# Mutating an antibody Fv against a cyanobacterial macro domain

The target was a macro domain-containing protein from the Cyanobacteriota/Melainabacteria group, and the sequence used may be just one domain of it. The site spanned helices, strands and loops, mixing charged residues with a few aromatic and small nonpolar ones.

Target sequence: MPQKQLYSTTLVLWLGDITQSTADAIINDASPNLTPVRGPNKTIFTAAGAPLVTECKKVIDHQGPLQPTQNCVTDAGLLKVKYIIHAVGPNWQGGNAGEEQLLGSTYTNALKTAADHAMSSVSITPLGIGDHARYPVEKSALVAVHAIEEFCRADERLKQIQFMISDSFVYSVFQKALTS

Starting Fv: VH: QVQLQQSDAELVKPGASVKISCKASGYIYTALDFHWAKQKPEQGLEWIGYIRSNGVDIKYNEKFKGKATLTADKSSSTAYMQLNSLTSEDSAVYFCKRLPLEHWGQGTTLTVSS VL: DIQMTQSPASLSVSVGETVTITCRASENIGGRLAWYQQKQGKSPQLLVYAANNLHDGVPSRFSGSGSGTQYSLKINSLQSEDFGSYYCQHYDLRLWTFGGGTRLEIK

Co-folded model of the target and the binder:
Amino acid sequence: MPQKQLYSTTLVLWLGDITQSTADAIINDASPNLTPVRGPNKTIFTAAGAPLVTECKKVIDHQGPLQPTQNCVTDAGLLKVKYIIHAVGPNWQGGNAGEEQLLGSTYTNALKTAADHAMSSVSITPLGIGDHARYPVEKSALVAVHAIEEFCRADERLKQIQFMISDSFVYSVFQKALTS
Amino acid sequence: QVQLQQSDAELVKPGASVKISCKASGYIYTALDFHWAKQKPEQGLEWIGYIRSNGVDIKYNEKFKGKATLTADKSSSTAYMQLNSLTSEDSAVYFCKRLPLEHWGQGTTLTVSS
Amino acid sequence: DIQMTQSPASLSVSVGETVTITCRASENIGGRLAWYQQKQGKSPQLLVYAANNLHDGVPSRFSGSGSGTQYSLKINSLQSEDFGSYYCQHYDLRLWTFGGGTRLEIK
């Protein structure tokens, strides 16, 4: 498996199904209303089942929709992981609305949430590239690797970060970004 | 901001049992984890154990297995700790705590006296 | 299991002095360490999390440092309100370990 040592943290790339993760948590590419959207997000909701839908509704009823860079933590329903961190990235508007900085913050804020919750490992789907946000995959991969490296330079608490990607094209894009 | 409200101080006789509660209020993450600690007078903090709000993910410090029983009620955002077969060694302040960034419970003083 | 060795157990110092309290972990804890201050009869209060992050509202005279197995809390220019007990804590998802504590007293 492709991997990169980032200070005290190992960043690993997996071609696989994130719902099979055994990490402490999954970081989900979430819609602002925490509702299912096509892609890895819906796969996570389907595998986690009705308990996740109920948890997400409680979050939204309490605090309203999440804004770009925000995240929240829920139980993981029927998944093997203990928690899901739902991270909302920016909507792509062509690249001149600060999306690069917002996506970077989306990654670092989610990783900070994981570390602050005493987690040692997380599995991530690529953030911001789903139908609800549409960040270009190639640009997003470069942002992701850079933001994660910057986080790990400053914070050693996570031992492993796993990109789990089932789409072979998206996987190949992230593989190139990881090995550059 | 999450706040933890613990049940009132208890004065009990040796051999009895007691159940201490810890209710979370304020903005509440749907994933609630509760840790418990013991502090005897003029002594340090001692970790008792952890329970996740689902009521099934539990771990005890070996020293407290058989002494403490942890339960949780997710619908009321409340964790419970039952202490059994009380002796004077169980007289202490008991704290509940979640994540480092969140506040401690105010503590529950337990006095075991004949 | 992880052991936390905190030193010194007590310290008698004057206002204005600089104090360093240390914690040693039995294994690498990856910066998952917090420092608390506790006044008599009160709950502990967070000073530092993640080894070196000062909690909001804590005076800048407090600082945390260290990595791996060695960690320190430093108090510059000690103030009268800083007397009390101090604890380090290793924390992860399912295991906490407290240091034995340091009682800080006025000389």

Numbering runs sequentially along each chain rather than following an antibody scheme. All structures and binding outcomes here were computed, not measured.

In the starting model, heavy-chain CDR-H1 lay against target E55, H62, V73 to D75 and Y83, while CDR-H2 met K82 and CDR-H3 met D116 and H117. Light-chain CDR-L1 and CDR-L2 covered the target's E156 to K159 loop, and CDR-L3 reached D24, K82, Y83 and A118. Each step was compared with the incumbent, the best design up to that point.

## Step 1: heavy-chain T30S and Y50I

Heavy-chain T30S with Y50I sent computed binding far down. T30 had hydrogen-bonded to target E55 and the V73 backbone and packed against K58. Serine, which has the hydroxyl but lacks the methyl, kept only the E55 bond.

Heavy-chain position 50 made no lasting target contact as either residue, but nearby R52 stopped packing on target Y83. The tyrosine may have supported CDR-H2, although the effects of the two mutations could not be separated.

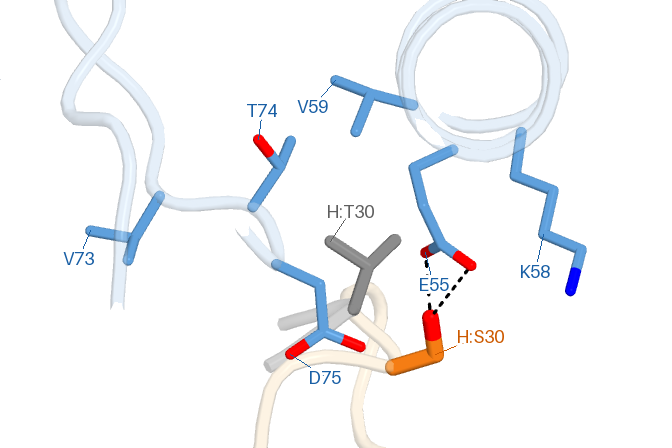
Heavy-chain T30S near target E55, K58 and V73, with the old side chain in gray, the new one in orange and target residues in blue. The close-ups each come from a single predicted structure, whose polar contacts are dashed; a bond that most other predictions lack is treated as absent in the text.

## Step 2: heavy-chain P100F

With heavy-chain P100F, computed binding fell sharply. The proline in CDR-H3 had only grazed target D116, and the variant could not be placed reliably on the target. Proline restricts the backbone, so it may have held its neighbors L99 and L101 against target H117 and D116.

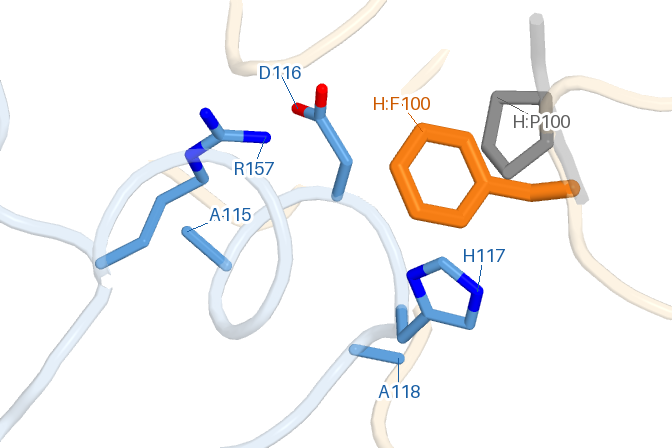
Heavy-chain P100F near target D116, H117 and A118.

## Step 3: heavy-chain T30H and R52W

Pairing heavy-chain T30H with R52W lowered computed binding by a wide margin. Histidine gave up the threonine's hydrogen bonds and merely brushed target V73, T74 and D75. Tryptophan still packed on target K82 but lost the arginine's bond to that residue's backbone and its packing on Y83. Both rings probably fitted poorly where the original side chains had made directional polar contacts, and either could have driven the loss.

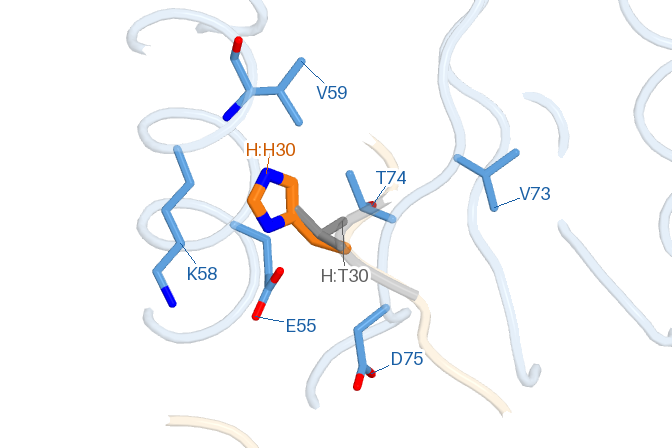
Heavy-chain T30H near target E55, V73, T74 and D75.

## Step 4: light-chain Y49W

Computed binding dropped steeply with light-chain Y49W. This framework tyrosine had made only glancing contact with target K112, D116 and R157, yet the tryptophan variant had no dependable binding orientation. Such light contacts do not explain the result, though the larger ring may have crowded the adjacent loops.

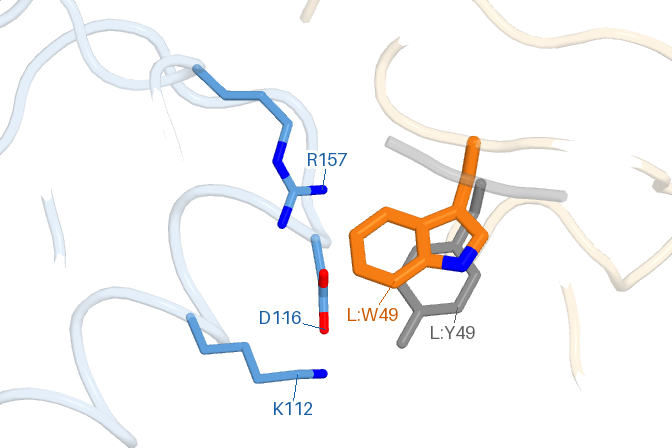
Light-chain Y49W near target K112, D116 and R157.

## Step 5: heavy-chain D57K and light-chain G30K

Heavy-chain D57K plus light-chain G30K took computed binding down a long way. D57 had formed a salt bridge with target K82, and G30 had sat at the edge of target E156 and R157. The new complex was too uncertain to read contacts from. Both lysines added positive charge near basic target residues, so repulsion was plausible, but neither was tested alone.

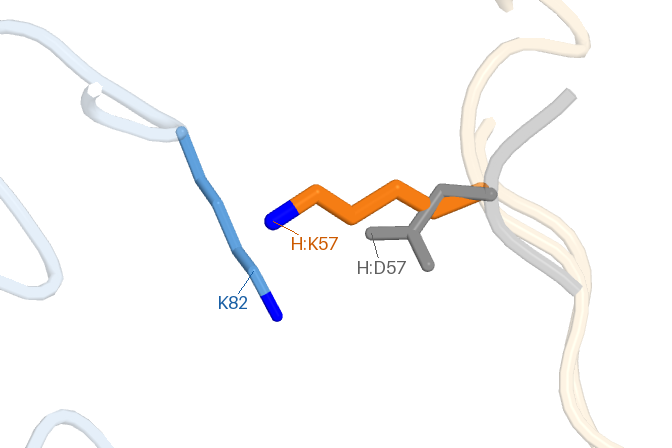
Heavy-chain D57K near target K82, with the variant laid onto the earlier design's pose.

## Step 6: heavy-chain S53N and L99S

Under heavy-chain S53N and L99S, computed binding went down. L99 had packed on target H117, a contact the short, polar serine did not keep. Position 53 had no consistent target partner before or after, although neighboring R52 lost its packing on target Y83. Removing the nonpolar surface against H117 was a reasonable explanation, but a disturbed CDR-H2 could also have contributed.

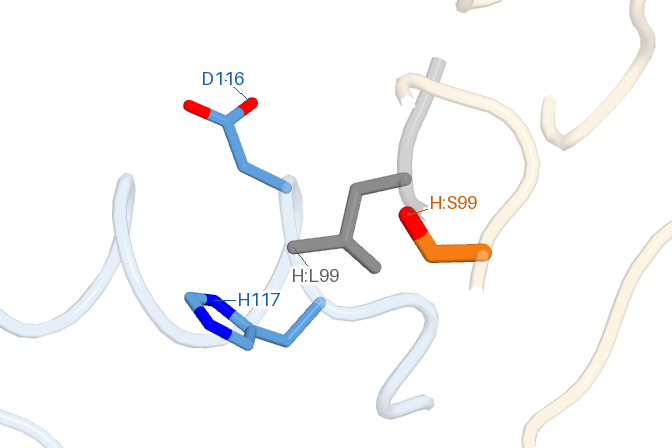
Heavy-chain L99S near target D116 and H117.

## Step 7: heavy-chain P100I

Heavy-chain P100I produced a large fall in computed binding. The proline's faint contact with target D116 gave way to a complex that could not be modelled with confidence. Aromatic and branched aliphatic replacements had now fared alike, suggesting that the position needed proline's backbone geometry or compactness more than extra hydrophobic surface.

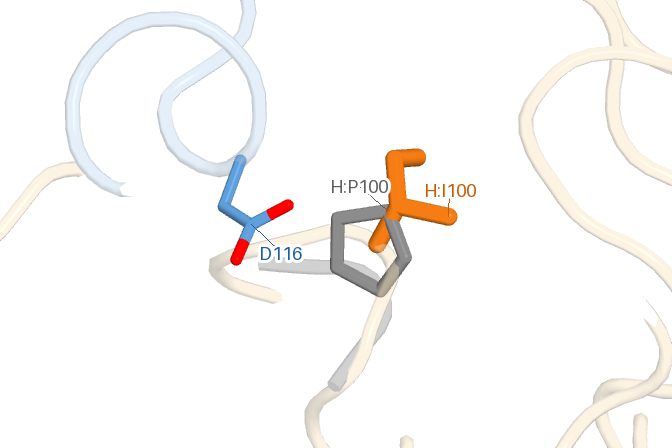
Heavy-chain P100I near target D116.

## Step 8: heavy-chain D33S and light-chain D92E

With heavy-chain D33S and light-chain D92E, computed binding went up. Light-chain D92 had hardly reached target A118, whereas glutamate, longer by a methylene, formed a salt bridge with K159. That put a negative charge by a lysine that had been close to the positive light-chain R32.

Heavy-chain S33 lost the aspartate's hydrogen bond to target Y83 and only skimmed the residue. The new salt bridge may have outweighed this, or removing a charge from the interface may itself have helped. Both mutations were carried into the new incumbent.

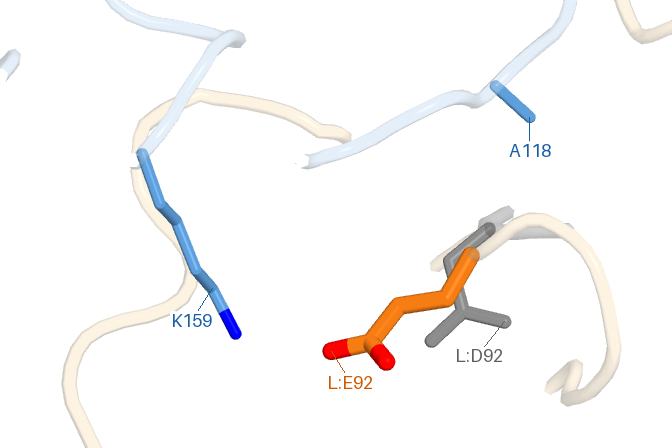
Light-chain D92E near target A118 and K159.

## Step 9: light-chain G31S

Light-chain G31S raised computed binding. In the incumbent, this CDR-L1 glycine had made only marginal contact with target E156 and R157. Serine packed against E156 and hydrogen-bonded to it, and a small hydroxyl donor suiting that glutamate probably explained the gain.

Elsewhere, heavy-chain D57 gained packing on target K82 while light-chain R94 lost it. The salt bridge from light-chain E92 was not evident in this model, so it may have been intermittent. G31S joined the incumbent.

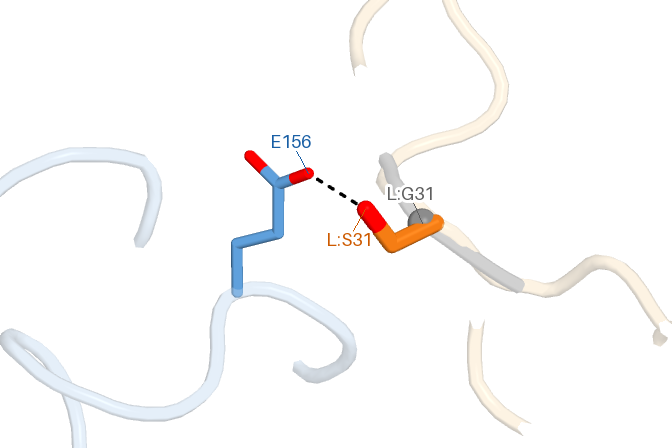
Light-chain G31S near target E156.

## Step 10: heavy-chain S33D and light-chain R94Y

Combining the heavy-chain reversion S33D with light-chain R94Y pushed computed binding far down. The aspartate regained its hydrogen bond to target Y83 and packed on it. The tyrosine packed on target K82, where the arginine had placed a like charge.

Both changes looked favorable locally, and heavy-chain T30 and P100 gained contacts with target E55 and H117, respectively. However, packing was lost between heavy-chain D57 and target K82, heavy-chain L101 and target D116, and light-chain R32 and target K159. The Fv may have shifted, but the contacts did not clearly account for so large a drop.

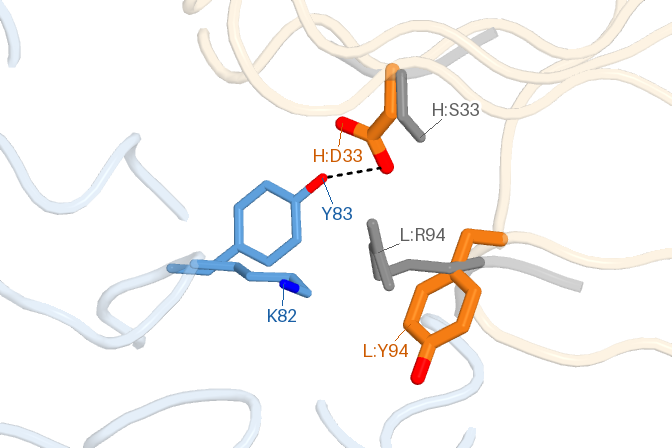
Light-chain R94Y and heavy-chain S33D near target K82 and Y83.

## Step 11: heavy-chain S33Y and light-chain L93R

Computed binding sank heavily after heavy-chain S33Y and light-chain L93R. L93 had nestled against target D24, K82 and Y83, with a backbone-to-backbone hydrogen bond to A118, while S33 had just brushed Y83. No trustworthy pose emerged for the variant. An arginine beside target K82 may have been repelled, and a tyrosine in place of the small serine may have crowded Y83.

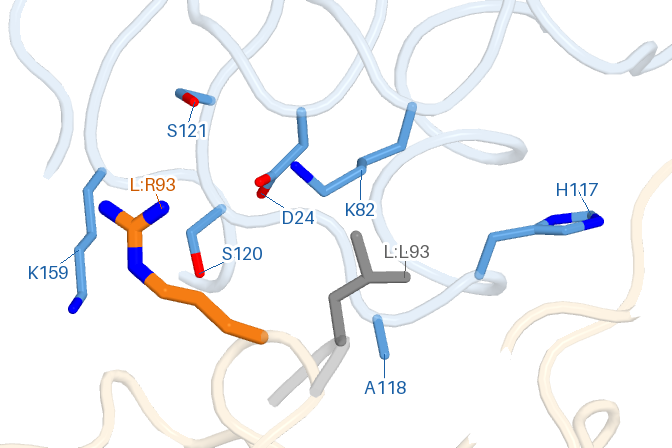
Light-chain L93R near target D24, K82 and A118, with the variant laid onto the earlier design's pose.

## Step 12: heavy-chain R52Q

Heavy-chain R52Q left computed binding about level. In the incumbent, R52 had formed a salt bridge with target D75, hydrogen-bonded to the K82 backbone and packed on K82 and Y83. Glutamine hydrogen-bonded to D75 instead, keeping the backbone bond and the Y83 packing.

Heavy-chain L32 and N54 picked up contacts with target Y83 and D75, and light-chain E92 bridged to K159 again, while heavy-chain L101 came off D116. Hydrogen bonding at position 52 therefore seemed to matter more than charge. The incumbent kept its arginine.

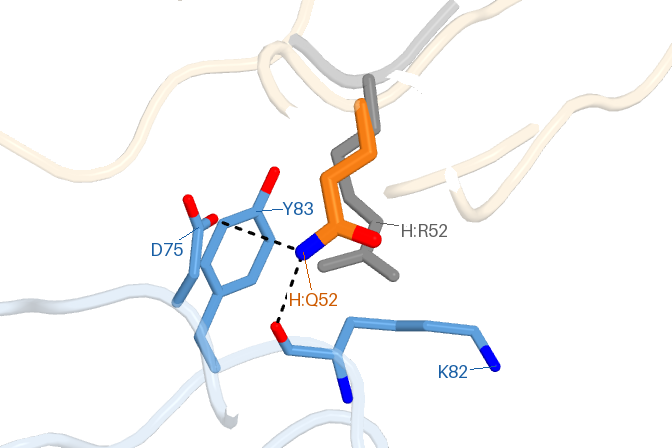
Heavy-chain R52Q near target D75, K82 and Y83.

## Step 13: heavy-chain R52L and light-chain G30I

Heavy-chain R52L together with light-chain G30I cut computed binding severely. Leucine kept the packing on target K82 and Y83 but could not bond to D75 or the K82 backbone. Isoleucine packed on target E156, R157 and K159, where glycine had made little contact, and light-chain R32 left K159 to bond with the M119 backbone and S120. Heavy-chain P100 gained target H117 as L101 lost D116.

The contrast with glutamine fitted a need for hydrogen-bond donors at heavy-chain 52. Still, losing the flexible light-chain glycine could also have been responsible.

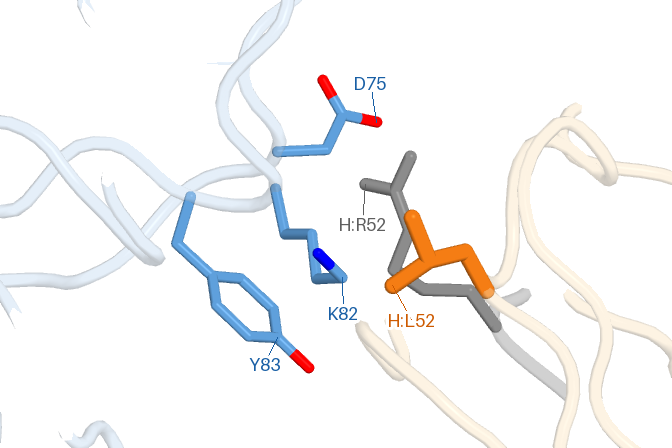
Heavy-chain R52L near target D75, K82 and Y83.

## Step 14: light-chain Y91D

Light-chain Y91D brought computed binding down drastically. The CDR-L3 tyrosine had packed on target A118, and with aspartate the Fv found no convincing position. A short, charged side chain was probably a poor partner for alanine's methyl group, and losing the ring may also have loosened the surrounding loops.

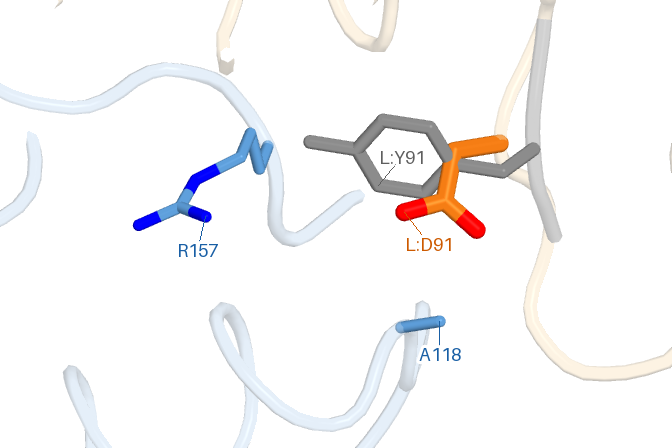
Light-chain Y91D near target A118 and R157, with the variant laid onto the earlier design's pose.

## Step 15: heavy-chain D57F

After heavy-chain D57F, computed binding was down substantially. The aspartate had packed on target K82 in the incumbent, while the phenylalanine variant's placement was too doubtful to interpret. Even without a formal salt bridge, a small acidic residue probably suited this basic spot better than a bulky ring, consistent with the earlier variant carrying D57K.

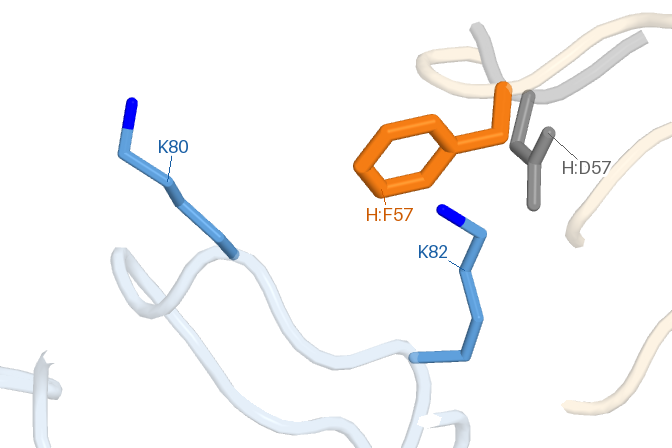
Heavy-chain D57F near target K80 and K82.

## The resulting design

The best design overall came from step 9 and carried heavy-chain D33S with light-chain G31S and D92E. Its computed binding was far above that of the start, and its interface was predicted with confidence.

Final Fv: VH: QVQLQQSDAELVKPGASVKISCKASGYIYTALSFHWAKQKPEQGLEWIGYIRSNGVDIKYNEKFKGKATLTADKSSSTAYMQLNSLTSEDSAVYFCKRLPLEHWGQGTTLTVSS VL: DIQMTQSPASLSVSVGETVTITCRASENIGSRLAWYQQKQGKSPQLLVYAANNLHDGVPSRFSGSGSGTQYSLKINSLQSEDFGSYYCQHYELRLWTFGGGTRLEIK

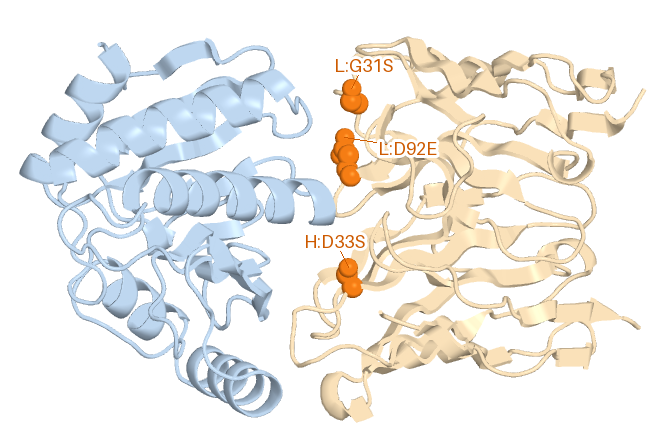
The whole final complex, with the target in pale blue, the binder in pale orange and side chains that differ from the start as orange spheres.

## What this target wants from a binder

Around target D75, K82 and Y83, the predictions favored a long hydrogen-bond donor at heavy-chain 52, either arginine or glutamine, along with aspartate at heavy-chain 57 and leucine at light-chain 93. Heavy-chain A31 and the salt bridges from heavy-chain K74 to target E55 and D75 also carried the modelled interface, but were never varied.

At target D116 to A118, the predictions favored nonpolar packing from heavy-chain L99 and L101 and light-chain Y91, with proline at heavy-chain 100. At the E156 to K159 loop, light-chain S31 gave the only gain traceable to a single mutation, beside contacts from light-chain R32 and A50. Light-chain E92 and heavy-chain S33 were favored as a pair.

The predictions argued against replacing heavy-chain P100 with larger hydrophobic residues, enlarging light-chain Y49, putting an acid at light-chain 91 or placing a ring at heavy-chain 57. More tentatively, since the evidence came from paired mutations, they disfavored adding positive charge near target K82, stripping the polar group from heavy-chain 52, and replacing heavy-chain T30 or light-chain G30.